Engineer: The target is dihydroneopterin aldolase from Sphingomonadaceae: MSLLFRFLPQGVNIAHAYVTRLDNYRVEMFLGIHASEQERPQPVLLTVEMLSLYDGPVEDEITQVVDYDFLRQEISRLASGQKFALQEHFCDRVAELCWAFAPVIAVAVESSKPNIYPDAAVGCRIVRLRRR

The starting design is a 78-residue minibinder: SKVGDELALALLEAAVQAEVLSKEMADILQDFAEVANNAKTQKDKERAVELLEEFKEAAGTDDPNLLKVIEEVKKEFQ

How does it sit?

Analyst: All structures and binding changes here are computed predictions, not observations. Two binder helices lie against the target's strands and C-terminal tail. Binder L9, L12, V16 and L21 cover a nonpolar surface formed by target V127, L51, I105, A17 and L53. Binder D5 forms a salt bridge with target R131, while binder D27 and D31 pair with target R132.

Engineer: Binder L9 rests on target V127. Does L9->E leave binding intact?

Analyst: No, it severely impairs predicted binding, and no reliable pose emerges. A carboxylate probably pays heavily for shedding water beside a valine.

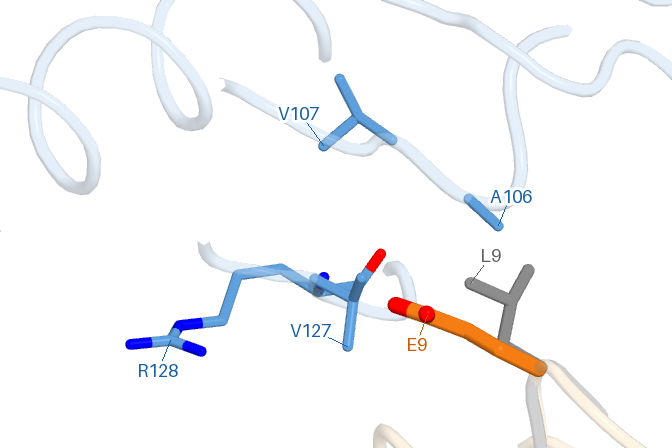
L9->E near target V127, overlaid on the earlier pose, with the old side chain gray, the new one orange and target residues blue. Only one of the repeated predictions is pictured each time, with dashes for its possible hydrogen bonds; the text counts only contacts that most of the models share.

Engineer: Binder D31 pairs with target R132. Does D31->L make the binder less effective?

Analyst: Yes, it is predicted to be less effective. Its placement becomes uncertain, plausibly because leucine cannot replace the salt bridge.

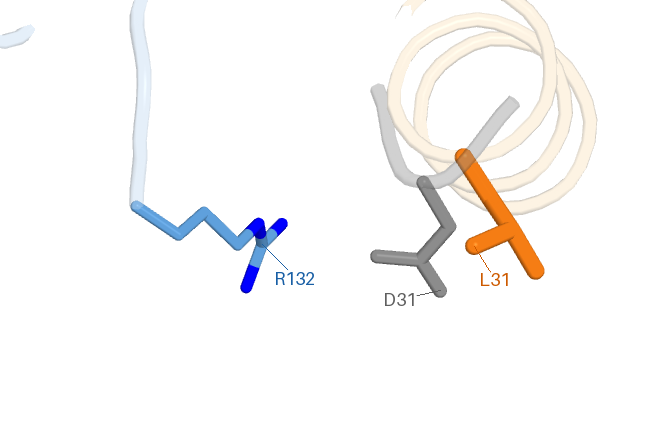
D31->L beside target R132.

Engineer: Binder L21 touches target L53, and binder D27 bridges to target R132. Is the binder improved by L21->G + D27->E?

Analyst: It appears not; modelled binding worsens. The pose shifts, G21 only grazes target I14 and A15, and E27 touches R132 without the salt bridge. A new bridge from binder K23 to target D55 evidently doesn't compensate. Either edit could be responsible.

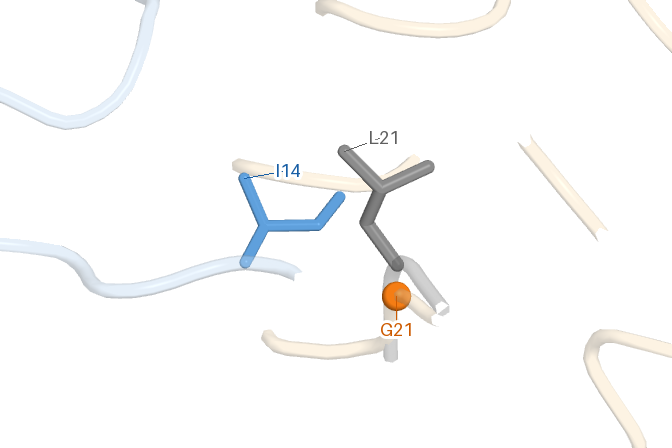
L21->G near target I14, with the old binder overlaid on the new pose.

Engineer: Binder D5 touches target R128 and L129, hydrogen-bonds to the L129 backbone and pairs with R131. What's the verdict on D5->L?

Analyst: Unfavourable, with much weaker predicted binding and no dependable pose. Leucine is similar in shape but can make neither polar interaction, which likely explains the loss.

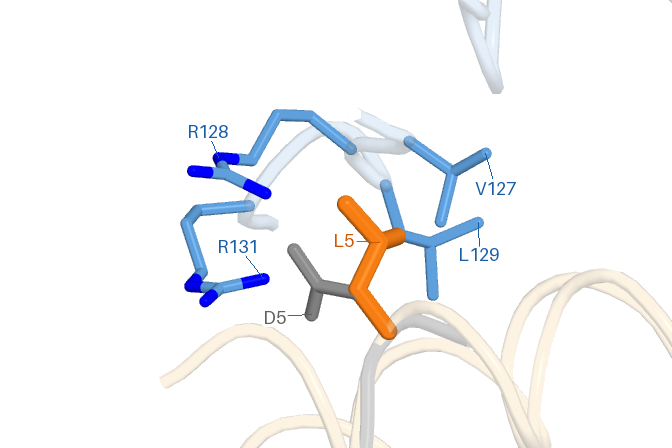
D5->L near target R128, L129 and R131, overlaid on the earlier pose.

Engineer: Binder A26 just brushes target L53 and I105. Does binding survive A26->D?

Analyst: No, computed binding falls sharply, and the binder has no clear placement. Those two hydrocarbon side chains are probably poor neighbours for a charge.

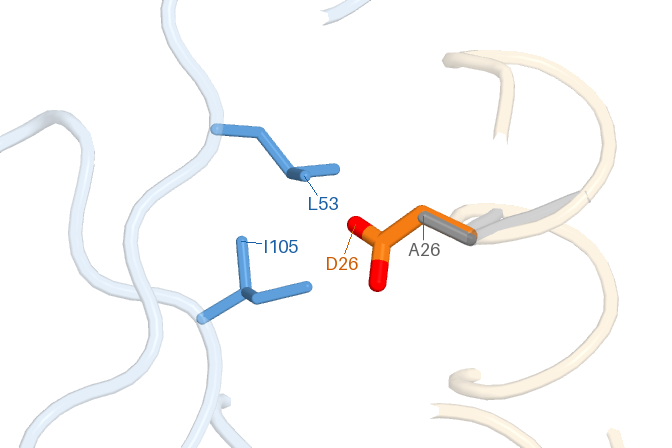
A26->D near target L53 and I105, overlaid on the earlier pose.

Engineer: Binder K2, in a loop, lies against target R128 and near R131. Does K2->H render the binder less effective?

Analyst: No, more effective in the prediction, so this becomes the working design. H2 keeps the R128 contact and adds a hydrogen bond to it. Being mostly neutral, histidine probably also relieves repulsion from the arginines.

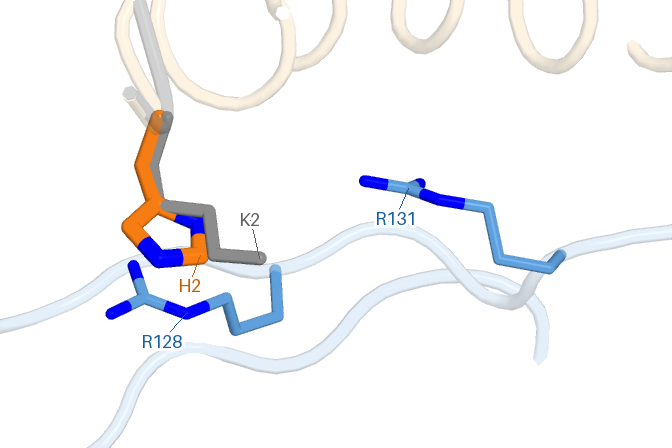
K2->H beside target R128 and R131.

Engineer: Binder A8, in the first helix, sits against target L129. Is A8->L an improvement?

Analyst: It appears not; predicted binding is far worse, with no trustworthy pose. The helix may lie too close to the strand here to fit leucine.

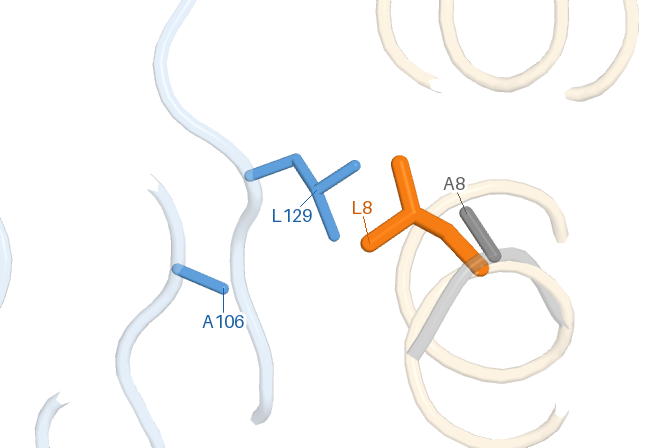
A8->L near target A106 and L129, overlaid on the earlier pose.

Engineer: Binder Q30 hydrogen-bonds to the backbone of target R130 and touches R132. What's the verdict on Q30->K?

Analyst: Unfavourable, with far weaker modelled binding. K30 touches target I105 and R132, but the hydrogen bond is gone. That loss, or positive charge near the arginines, may be costly in this design despite added contacts elsewhere.

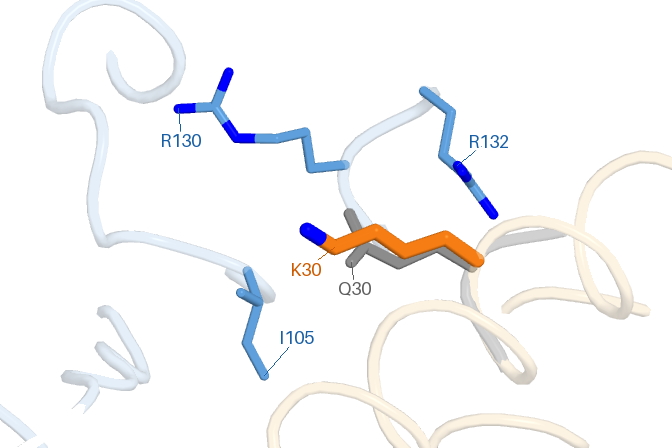
Q30->K near target I105, R130 and R132, with the old binder overlaid on the new pose.

Engineer: Binder L12 contacts target L51 and I105, while binder A26 hardly reaches target L53 and I105. Does L12->I + A26->V leave binding intact?

Analyst: Yes, and it is predicted to improve it, so both edits enter the working design. V26 settles against L53 and I105, whereas I12 makes only light contact. Target L129 gains binder Q30 as a neighbour and loosens from binder A8. Valine may fill spare room, but neither edit can be credited alone.

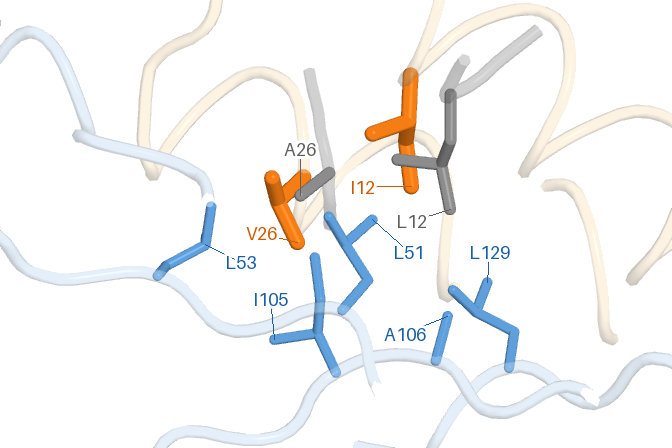
L12->I + A26->V among target L51, L53, I105 and L129.

Engineer: Binder D5 still touches target R128 and bonds to the L129 backbone. Does D5->W make the binder less effective?

Analyst: Yes, far less, by the prediction. W5 lies along target V127, R128 and L129 without that bond, the pose shifts, and binder H2 loses R128. Bulk seems a poor substitute for aspartate's polar contacts.

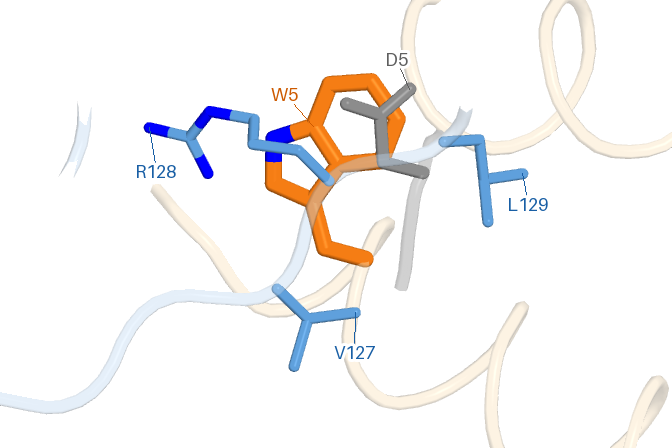
D5->W beside target V127, R128 and L129.

Engineer: Binder A8 and V16 now only skim target L129 and A17, respectively. Is the binder improved by A8->L + V16->F?

Analyst: It appears not; computed binding worsens greatly, and the pose is unresolved. A8->L is already damaging alone in an earlier design, so this says little about phenylalanine.

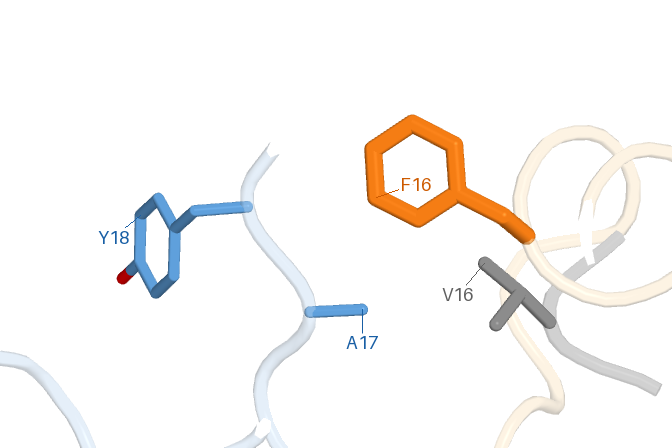
V16->F near target A17 and Y18.

Engineer: Binder H2 hydrogen-bonds to target R128. What's the verdict on H2->E?

Analyst: Neutral. Predicted binding is about the same, so H2 stays. E2 forms a salt bridge with R128, and a shifted pose brings binder L9 to target L4 and binder E13 to target F5 and R6. These added contacts bring no evident gain.

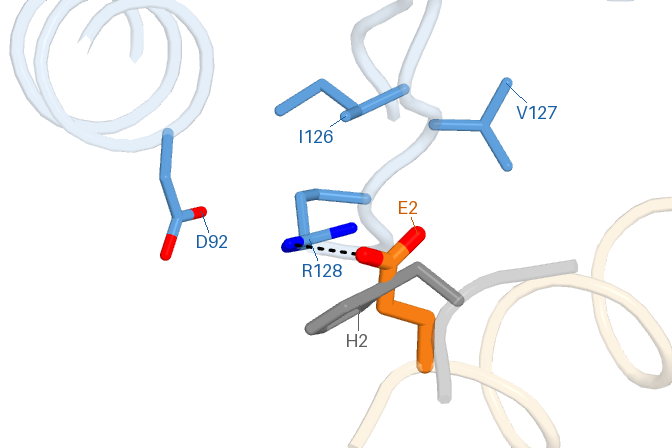
H2->E near target D92 and R128.

Engineer: Binder V16 has only that glancing contact with target A17. Does V16->L leave binding intact?

Analyst: Yes, and modelled binding improves, so L16 joins the working design. It meets target F5, L8 and I14, suggesting that the longer side chain reaches a nonpolar loop patch. Binder L9 and E13 also gain target loop contacts, though the same ones appear with H2->E without benefit.

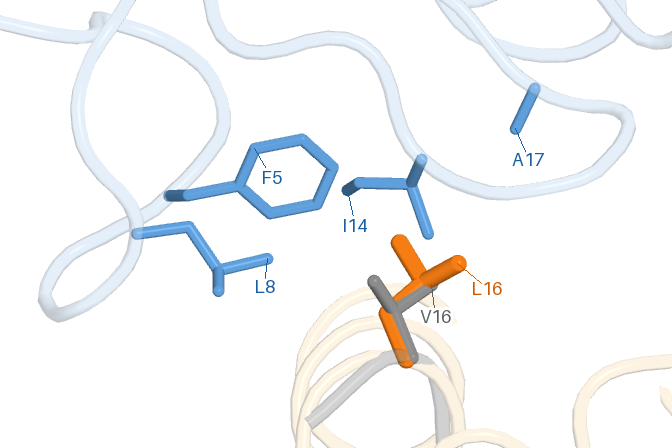
V16->L near target F5, L8, I14 and A17, with the old binder overlaid on the new pose.

Engineer: Binder V26 nestles against target L53 and I105. Does V26->D render the binder less effective?

Analyst: Yes, it is expected to be much less effective. D26 keeps both neighbours, but binder Q30 loses target L129 and its bond to R130. As with A26->D, burying a charge is the likely problem.

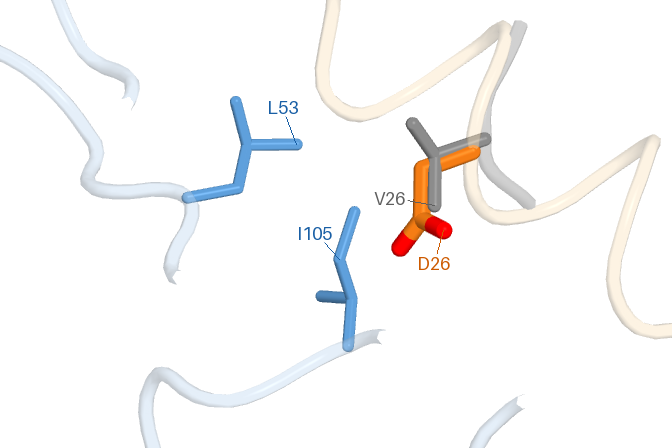
V26->D beside target L53 and I105.

Engineer: Binder D5 lies against target R128 and L129 and pairs with R131. Does D5->K improve the binder?

Analyst: It appears not; predicted binding drops steeply, leaving no convincing pose. Reversing the charge presumably turns attraction to the arginines into repulsion.

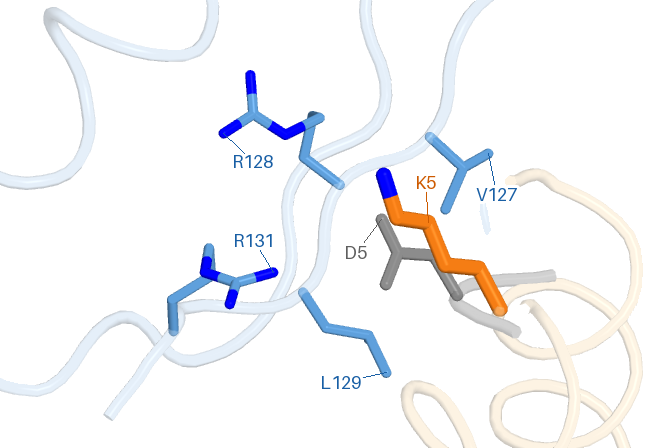
D5->K near target R128, L129 and R131.

Engineer: Binder D31 has its salt bridge to target R132. What's the verdict on D31->E?

Analyst: Neutral. Computed binding is essentially unchanged, and D31 stays. E31 scarcely reaches R132. Since leucine does worse here, negative charge near the tail may matter more than a precise bridge.

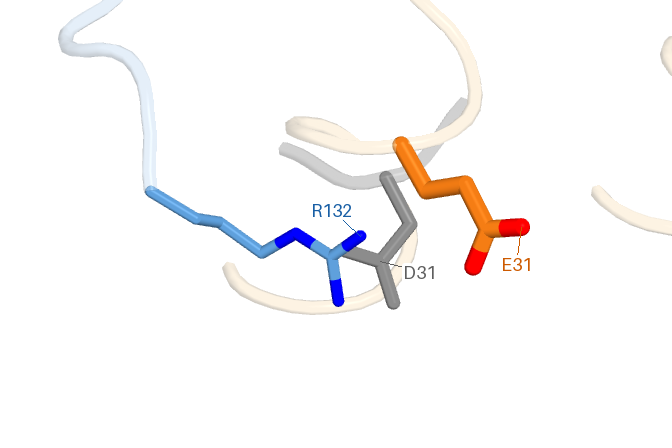
D31->E beside target R132.

Engineer: Binder V26 contacts target L53 and I105, and binder A33 grazes target L129 and R131. Does V26->N + A33->G leave binding intact?

Analyst: No, it greatly impairs predicted binding. N26 keeps the same neighbours, G33 has no steady contact, and binder Q30 loses its bond to target R130. A buried amide or a helix loosened by glycine could each contribute.

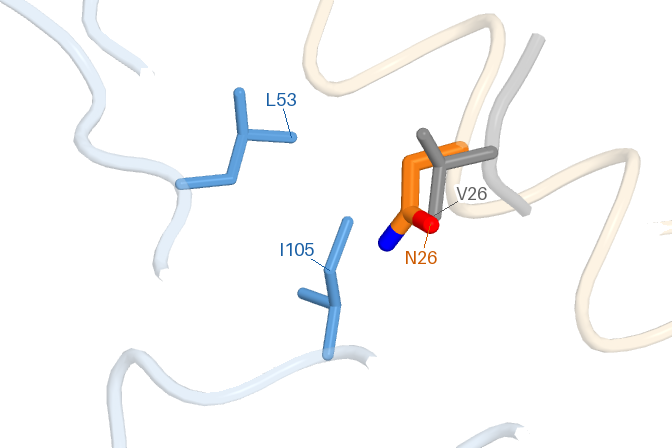
V26->N beside target L53 and I105.

Engineer: Binder E6 leans on target V127. Does E6->D make the binder less effective?

Analyst: No; it is predicted to be about equally effective, and E6 stays. The shorter D6 only brushes V127, suggesting that this contact contributes little.

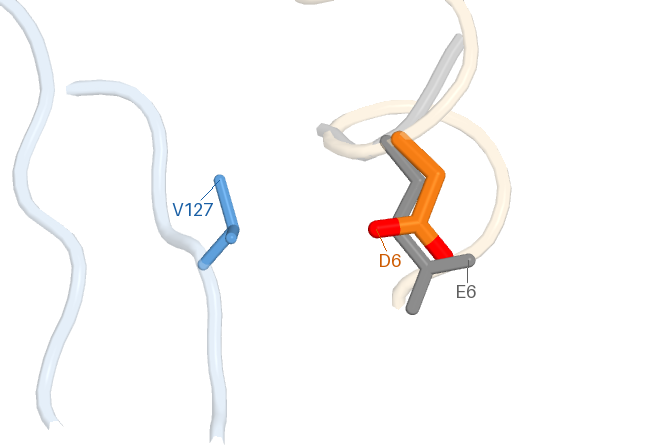
E6->D beside target V127.

Engineer: Binder Q30 now touches target L129 as well as R132, and bonds to the R130 backbone. Is this working design improved by Q30->K?

Analyst: It appears not; modelled binding hardly changes, so Q30 stays. K30 keeps L129 and R132 but loses the bond, and binder L16 loses target I14. The edits adopted since the earlier Q30->K may cushion the loss, though the contacts don't settle why.

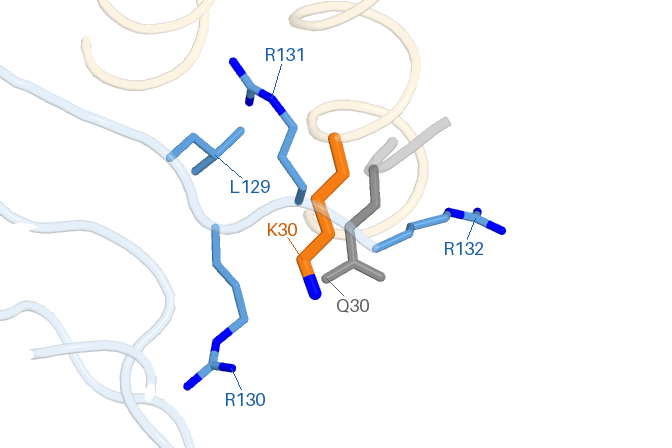
Q30->K among target L129, R130, R131 and R132.

Engineer: Which design comes out best overall?

Analyst: The one carrying K2->H + L12->I + V16->L + A26->V: SHVGDELALALIEAALQAEVLSKEMVDILQDFAEVANNAKTQKDKERAVELLEEFKEAAGTDDPNLLKVIEEVKKEFQ

It is predicted to bind far better than the start, with a confidently modelled interface.

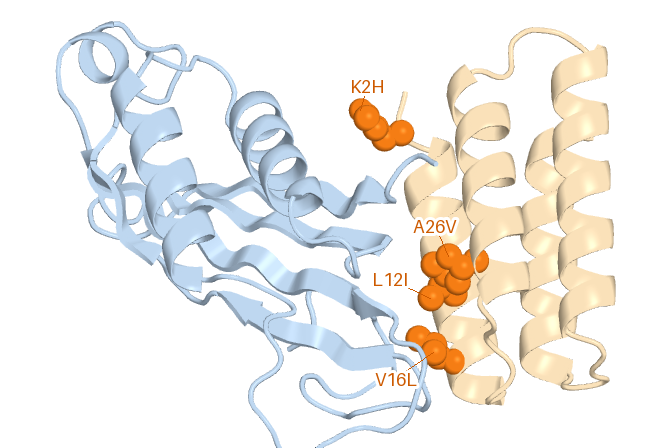
The final complex, with the target pale blue, the binder pale orange and side chains that differ from the start as orange spheres.

Engineer: So what does this target want from a binder?

Analyst: The predictions favour acidic side chains facing its arginine-rich tail. Binder D5 tolerates none of leucine, tryptophan or lysine. Binder D27 and D31 pair with target R132, and glutamate also serves at 31. Beside target R128, binder position 2 does better with histidine than lysine, and glutamate matches histidine.

On the nonpolar surface, they favour moderately sized hydrophobic residues: binder L9 on target L4 and V127, binder L16 on target F5, L8 and I14, and binder V26, adopted together with I12, on target L53 and I105. Binder E13 and Q30 add hydrogen bonds to the target backbone, though E13 is untested and the need for Q30 varies with the design.

They disfavour acids at binder positions 9 and 26, leucine's bulk at 8, and positive charge at 2 or 5.